A helical minibinder against a DUF1292 protein

The surface that this minibinder covers on its target, a DUF1292 domain-containing protein from Paenibacillaceae, is a set of strands bearing aromatic, aliphatic and polar side chains, bordered by a helix and a loop that both carry glutamates. The binder, 81 residues long, lays its second and third helices across it.

Target sequence: MNITIRNAQLEQVPEPERGYIGKVELVVEGHAEPYEVTLFTKRGKEWDYSLHFLNEPGKEEEILALETLISEDDDMFDRIIDAVWDFYEANEEQSASE

Starting binder: MSRLGRMLADLQRRAAEAQERAEEQGRPGNSPLIEFLIRVLNAIAKDLAGSEGASQAYLDLIEKRIDFAEYVLEEIEERLQ

Modelled complex:
């Protein structure tokens, strides 16, 4: 399965709630529609996630295959988490230079 | 109403109550975490509206999304005590 991470966002939740909210857009080559992975962590260590179609519903079999990959392949999940942190760091650098 | 629909409706009600409770405590009812939860719930509602004829495996996926939303909601509720 050929997956492209098209966009990633991270928001730090301010006091008193604290935590991090992530959003990653995925494009899978040959799949009908793009996806969104929403992510949450309370302390930045253990992440939970939810997989959705980004905009319009695509094919059931395609999102189920992707869900299986994300839930079973730790390297793929780590790649998603790394992208969230990488985009966050790049976005902070952009904002600081303004 | 389906079981998933009832679970979603319960989370929607609790989210609205959390917004009201936050405002009663002098906090914003639209905090980033509450807004995030509302977006997740809206996405799940869209998934359910489009789920006619869906396989059991797809319904199980929607239930995992509901479980994720409930986890986020429980964190919000804990902070409002």
């Amino acid at each position: 399965m050929n997956i492209t991470i098209r966009n990633a966002q991270l928001e730090q939740v301010p006091e008193p709630e604290r935590g991090y909210i992530g959003k990653v857009e995925l494009v899978v080559e040959g799949h009908a529609e793009p996806y969104e992975v929403t992510l949450f962590t309370k302390r930045g260590k253990e992440w939970d996630y939810s997989l959705h179609f980004l905009n319009e519903p695509g094919k059931e079999e395609e999102i189920l295959a992707l869900e299986t990959l994300i839930s079973e392949d730790d390297d793929m999940f780590d790649r998603i988490i790394d992208a969230v942190w990488d985009f966050y760091e790049a976005n902070e650098e952009q904002s600081a230079s303004e | 109403m389906s079981r998933l629909g009832r679970m979603l409706a319960d989370l929607q009600r609790r989210a609205a109550e959390a917004q009201e409770r936050a405002e009663e405590q002098g906090r914003p009812g639209n905090s980033p975490l509450i807004e995030f939860l509302i977006r997740v719930l809206n996405a799940i509602a869209k998934d359910l509206a489009g789920s006619e004829g869906a396989s059991q495996a797809y319904l199980d996926l929607i239930e995992k999304r509901i479980d994720f939303a409930e986890y986020v909601l429980e964190e919000i509720e804990e902070r409002l005590q």

All structures and effects on binding described here are computed predictions, not measurements. Each variant is compared with the working design, the best so far, which at first is the starting binder.

Adding E75K to the binder is predicted to weaken binding. Glu75, on the binder's third helix, lies against target Lys42 and forms a salt bridge with it. Lysine gives up that pairing and only grazes target Phe40. Replacing an attraction with a like charge probably accounts for the loss, and Glu75 stays.

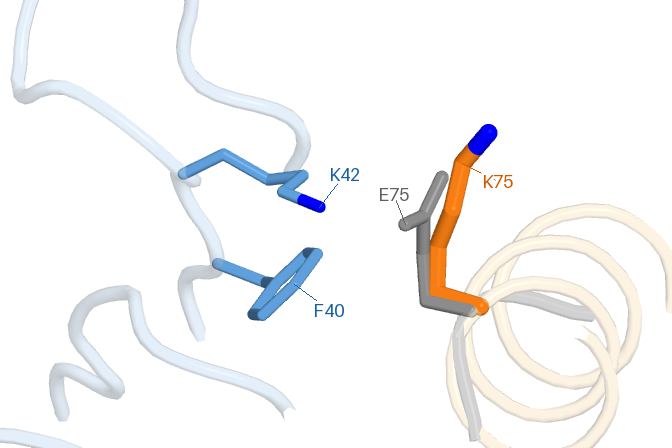
E75K near target Phe40 and Lys42, with the old side chain in gray, the new one in orange and target residues in blue. Here and below, any dashes link polar atoms that lie close in one sampled model; a bond that most other predictions lack is treated as absent in the text.

With the mutation L61R, the predicted outcome is a decline. Leu61, on the third helix, rests against Ile63, Leu64 and Glu67 of the target helix. Arginine keeps these neighbors and adds a salt bridge to Glu67, so the contacts alone do not explain the result. Holding a charge beside aliphatic side chains may cost more than the bridge returns.

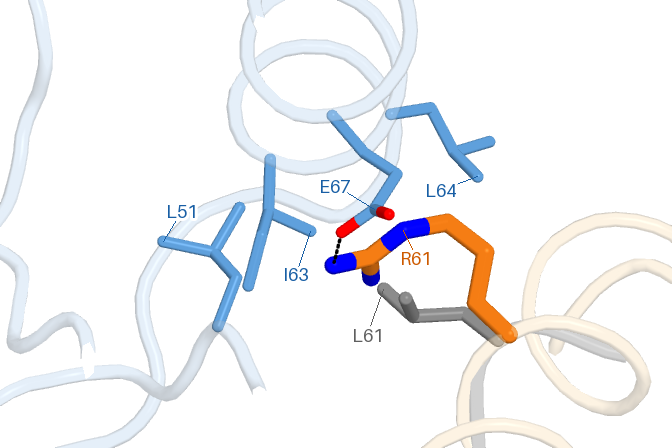
L61R with target Leu51, Ile63, Leu64 and Glu67.

L61G, at the same position, is a probable wash for predicted binding. Glycine loses the leucine's contacts, and binder Lys64 loses its salt bridge to target Glu67. Binder Ala43 and Asp47 meanwhile engage target His52, which may compensate. Leucine stays, although it appears dispensable.

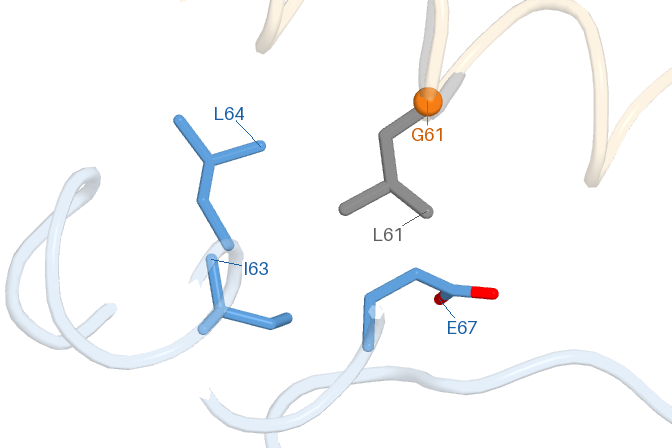
L61G with target Ile63, Leu64 and Glu67.

Introducing R39H is expected to make binding much tighter. Arg39, on the binder's second helix, has no lasting contact with the target. Histidine settles against Lys23 and Glu36 on the target strands and hydrogen-bonds to the glutamate, while binder Val40 and Ala43 meet target Thr38 and His52, respectively. A mostly neutral polar ring plausibly suits this mixed-charge site because it can bond to the acid without repelling the lysine. R39H enters the working design.

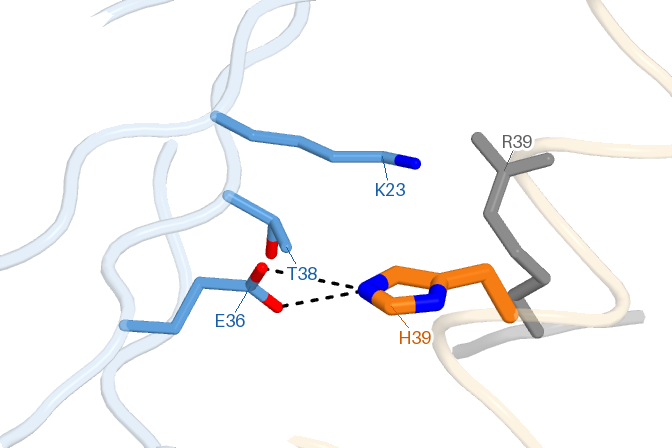
R39H with target Lys23, Glu36 and Thr38.

When the binder takes D47W, computed binding declines. Asp47, on the second helix, only brushes target His52, Phe53 and Pro57, whereas tryptophan presses against His52, Phe53 and Ile63. Elsewhere, binder Leu33 parts from target Val13, and binder Phe68 from target Leu39. The bulky ring may gain its contacts by shifting the rest of the interface, and it is not kept.

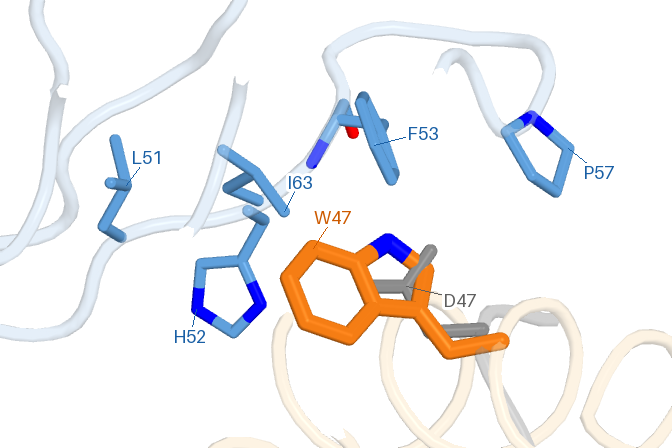
D47W with target His52, Phe53, Pro57 and Ile63.

N30L is a probable improvement in modelled binding. Asn30, early in the binder's second helix, has no steady partner, but leucine lies against Glu17 in the target loop. Binder Arg27 gains a salt bridge to that glutamate, and binder Arg79 a hydrogen bond to the nearby target backbone. Leucine may help seat the loop by covering the glutamate's nonpolar stem. N30L is carried forward.

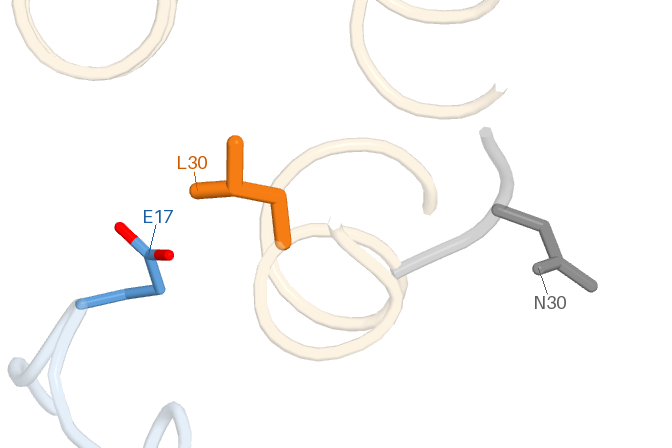
N30L with target Glu17, the old binder superimposed on the new pose.

Adding S55T should leave predicted binding about the same. Ser55, in the loop between the binder's second and third helices, hydrogen-bonds to target Glu60 through both backbone and side chain. Threonine preserves both bonds and adds some packing on that glutamate, to no evident benefit. Serine stays.

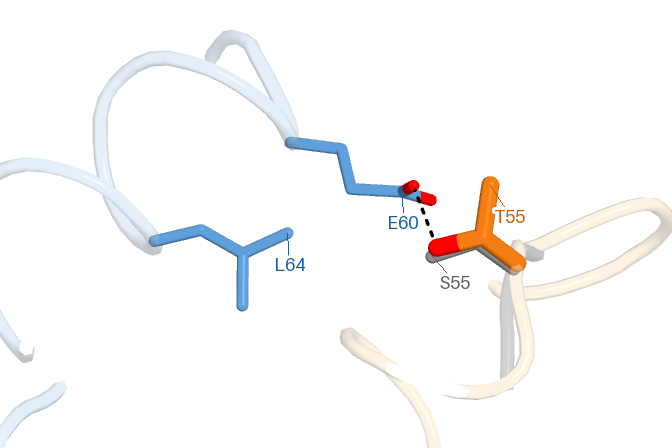
S55T with target Glu60 and Leu64.

For Y71I, the computed outcome is no real change. Tyrosine and isoleucine at this third-helix position both touch target Phe40 and Asp48, which suggests that the contact needs neither ring nor hydroxyl. Binder Arg27 and Leu30 also move from target Glu17 to Glu15. The working design keeps tyrosine.

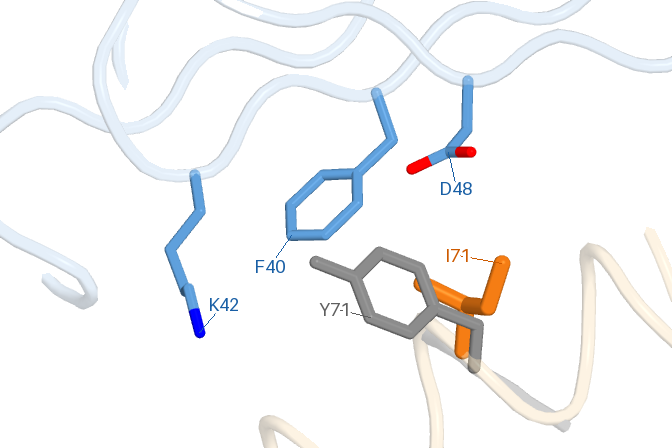
Y71I with target Phe40, Lys42 and Asp48.

F36I is a probable impairment of predicted binding. Phe36, on the second helix, covers target Ile21 and Thr38. Isoleucine reaches both and also target Lys23, but binder His39 loses its own contact with that lysine. A flat ring may fit the strands better than a β-branched side chain, which could also disturb the histidine. Phe36 is retained.

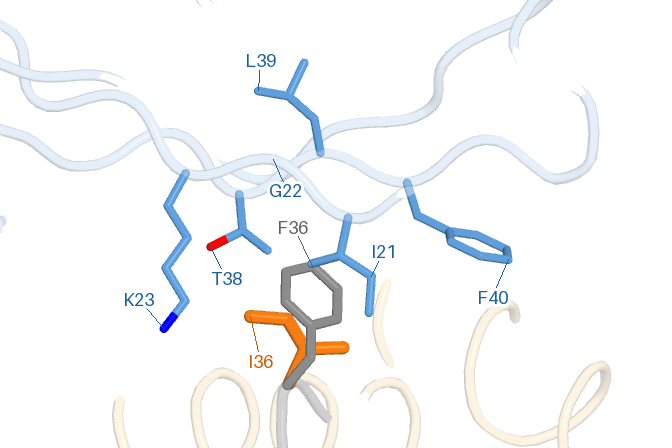
F36I with target Ile21, Lys23 and Thr38.

Putting D47I into the binder is expected to make little difference to binding. Isoleucine trades the aspartate's glancing contacts for packing against target Phe53. Taken with the tryptophan variant, this suggests that the site tolerates a moderate hydrophobic group without rewarding it. Asp47 remains.

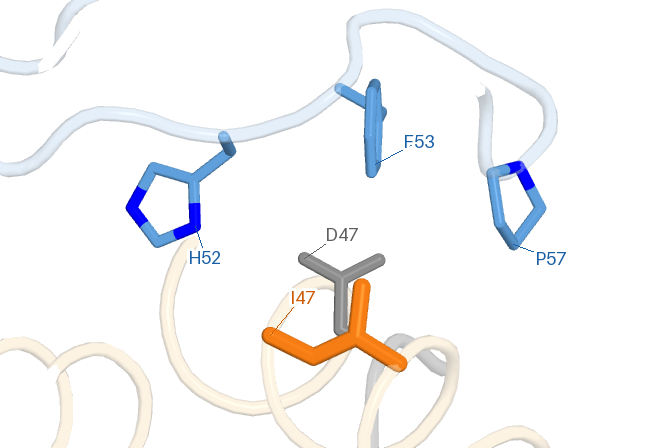
D47I with target His52, Phe53 and Pro57.

The binder next takes H39Y, and predicted binding is essentially unchanged. Tyrosine reproduces the histidine's contacts with target Lys23 and Glu36, including the hydrogen bond, and extends to target Thr38. What the two share, and probably what matters, is a ring that can donate a hydrogen bond. Histidine stays.

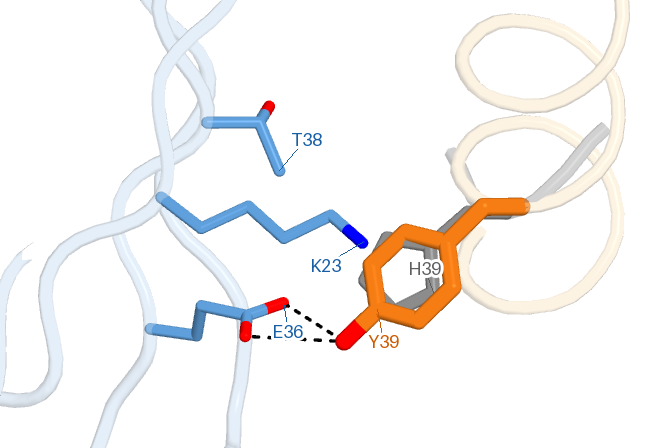
H39Y with target Lys23, Glu36 and Thr38.

A57D is likely neutral for computed binding. Ala57, near the start of the binder's third helix, touches target Leu64, and aspartate does the same. Its carboxylate can presumably remain in water. The mutation is not carried forward.

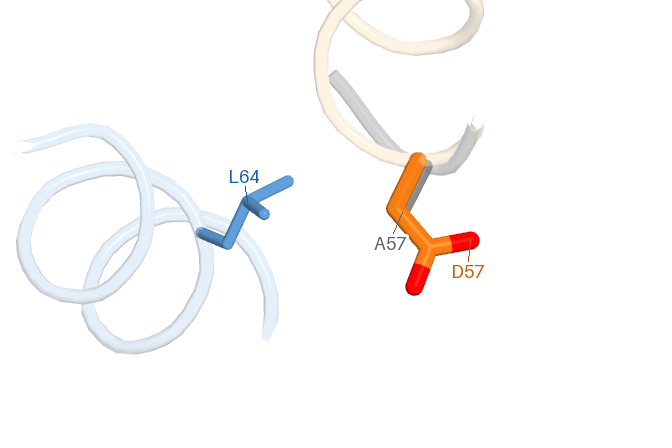
A57D with target Leu64.

Adding R65A is predicted to tighten binding. Arg65, on the third helix, hydrogen-bonds to the backbone of target Leu51 and leans on target His52, while alanine scarcely reaches target Ser50 and His52. Binder Asp47 now hydrogen-bonds to that histidine, and binder Arg27 and Leu30 shift from target Glu17 to Glu15. The arginine may have cost more in crowding and lost hydration than its contacts repaid. R65A joins the working design.

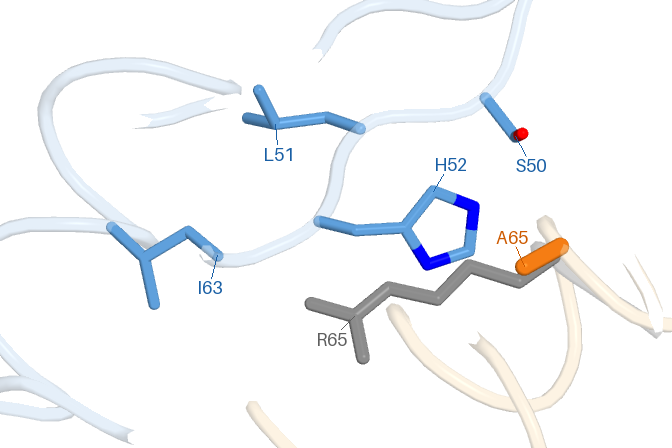
R65A with target Ser50, Leu51, His52 and Ile63.

With F68D, the expected outcome for binding is a decline. Phe68, on the third helix, spans target Thr38, Leu39 and Phe40 on one strand and Asp48, Tyr49 and Ser50 on another. Aspartate gains a hydrogen bond to target Ser50 but abandons this broad packing and puts a negative charge near target Asp48. Both changes probably contribute, and Phe68 stays.

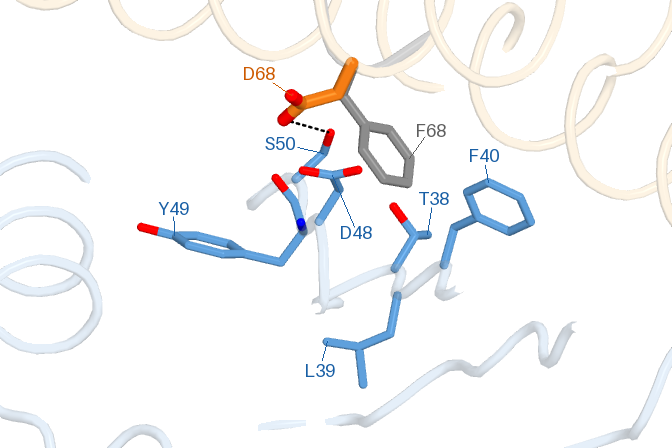
F68D with target Thr38, Leu39, Phe40, Asp48, Tyr49 and Ser50.

R79A is a probable wash in the prediction. Arg79, at the end of the binder's third helix, rests on target Pro16, which alanine only skims. A new backbone hydrogen bond between binder Gly29 and target Glu15 may offset the loss. Arginine is kept.

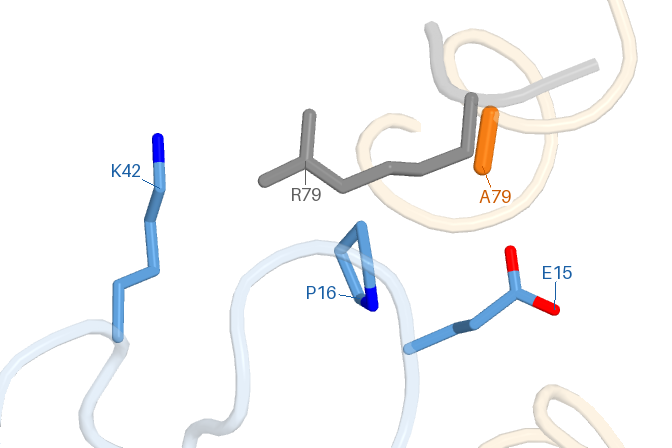
R79A with target Glu15, Pro16 and Lys42.

Introducing I44S should make modelled binding no different. Isoleucine and serine at this second-helix position both make only marginal contact with target His52, so there is apparently little to lose. The working design is unchanged.

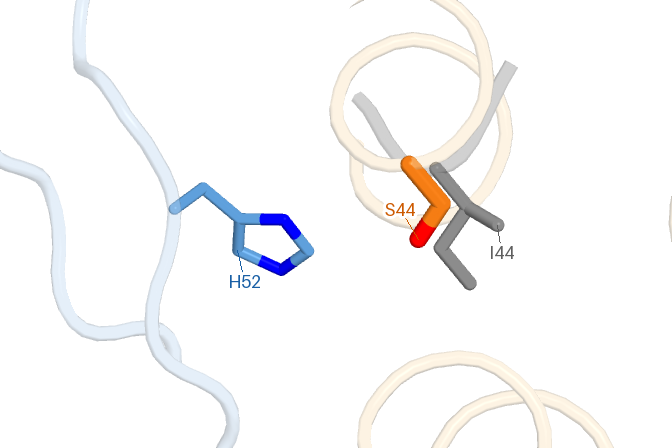
I44S with target His52.

The best design overall carries N30L, R39H and R65A. It is predicted to bind far better than the starting binder, and its interface is modelled with confidence.

Final binder: MSRLGRMLADLQRRAAEAQERAEEQGRPGLSPLIEFLIHVLNAIAKDLAGSEGASQAYLDLIEKAIDFAEYVLEEIEERLQ

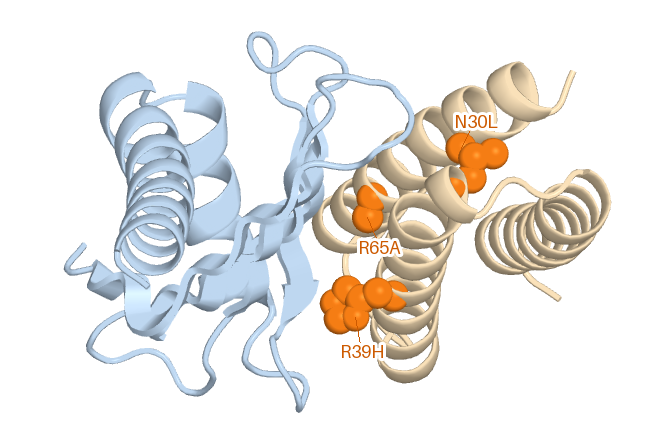
The whole final complex, with the target in pale blue, the binder in pale orange and side chains that differ from the start as orange spheres.

The predictions favor a binder that lays rings on the target strands: phenylalanine at binder positions 36 and 68, and histidine or tyrosine at 39, beside target Lys23 and Glu36. Around this core they favor Leu30 against the target's acidic loop, Glu75 opposite target Lys42, and a small alanine rather than arginine at 65. Binder positions 44, 55, 57, 71 and 79 tolerate the substitutions tried. The predictions disfavor a positive charge at binder positions 39, 61 and 75, an acid at 68, isoleucine at 36 and the bulk of tryptophan at 47, even where such a side chain makes new contacts.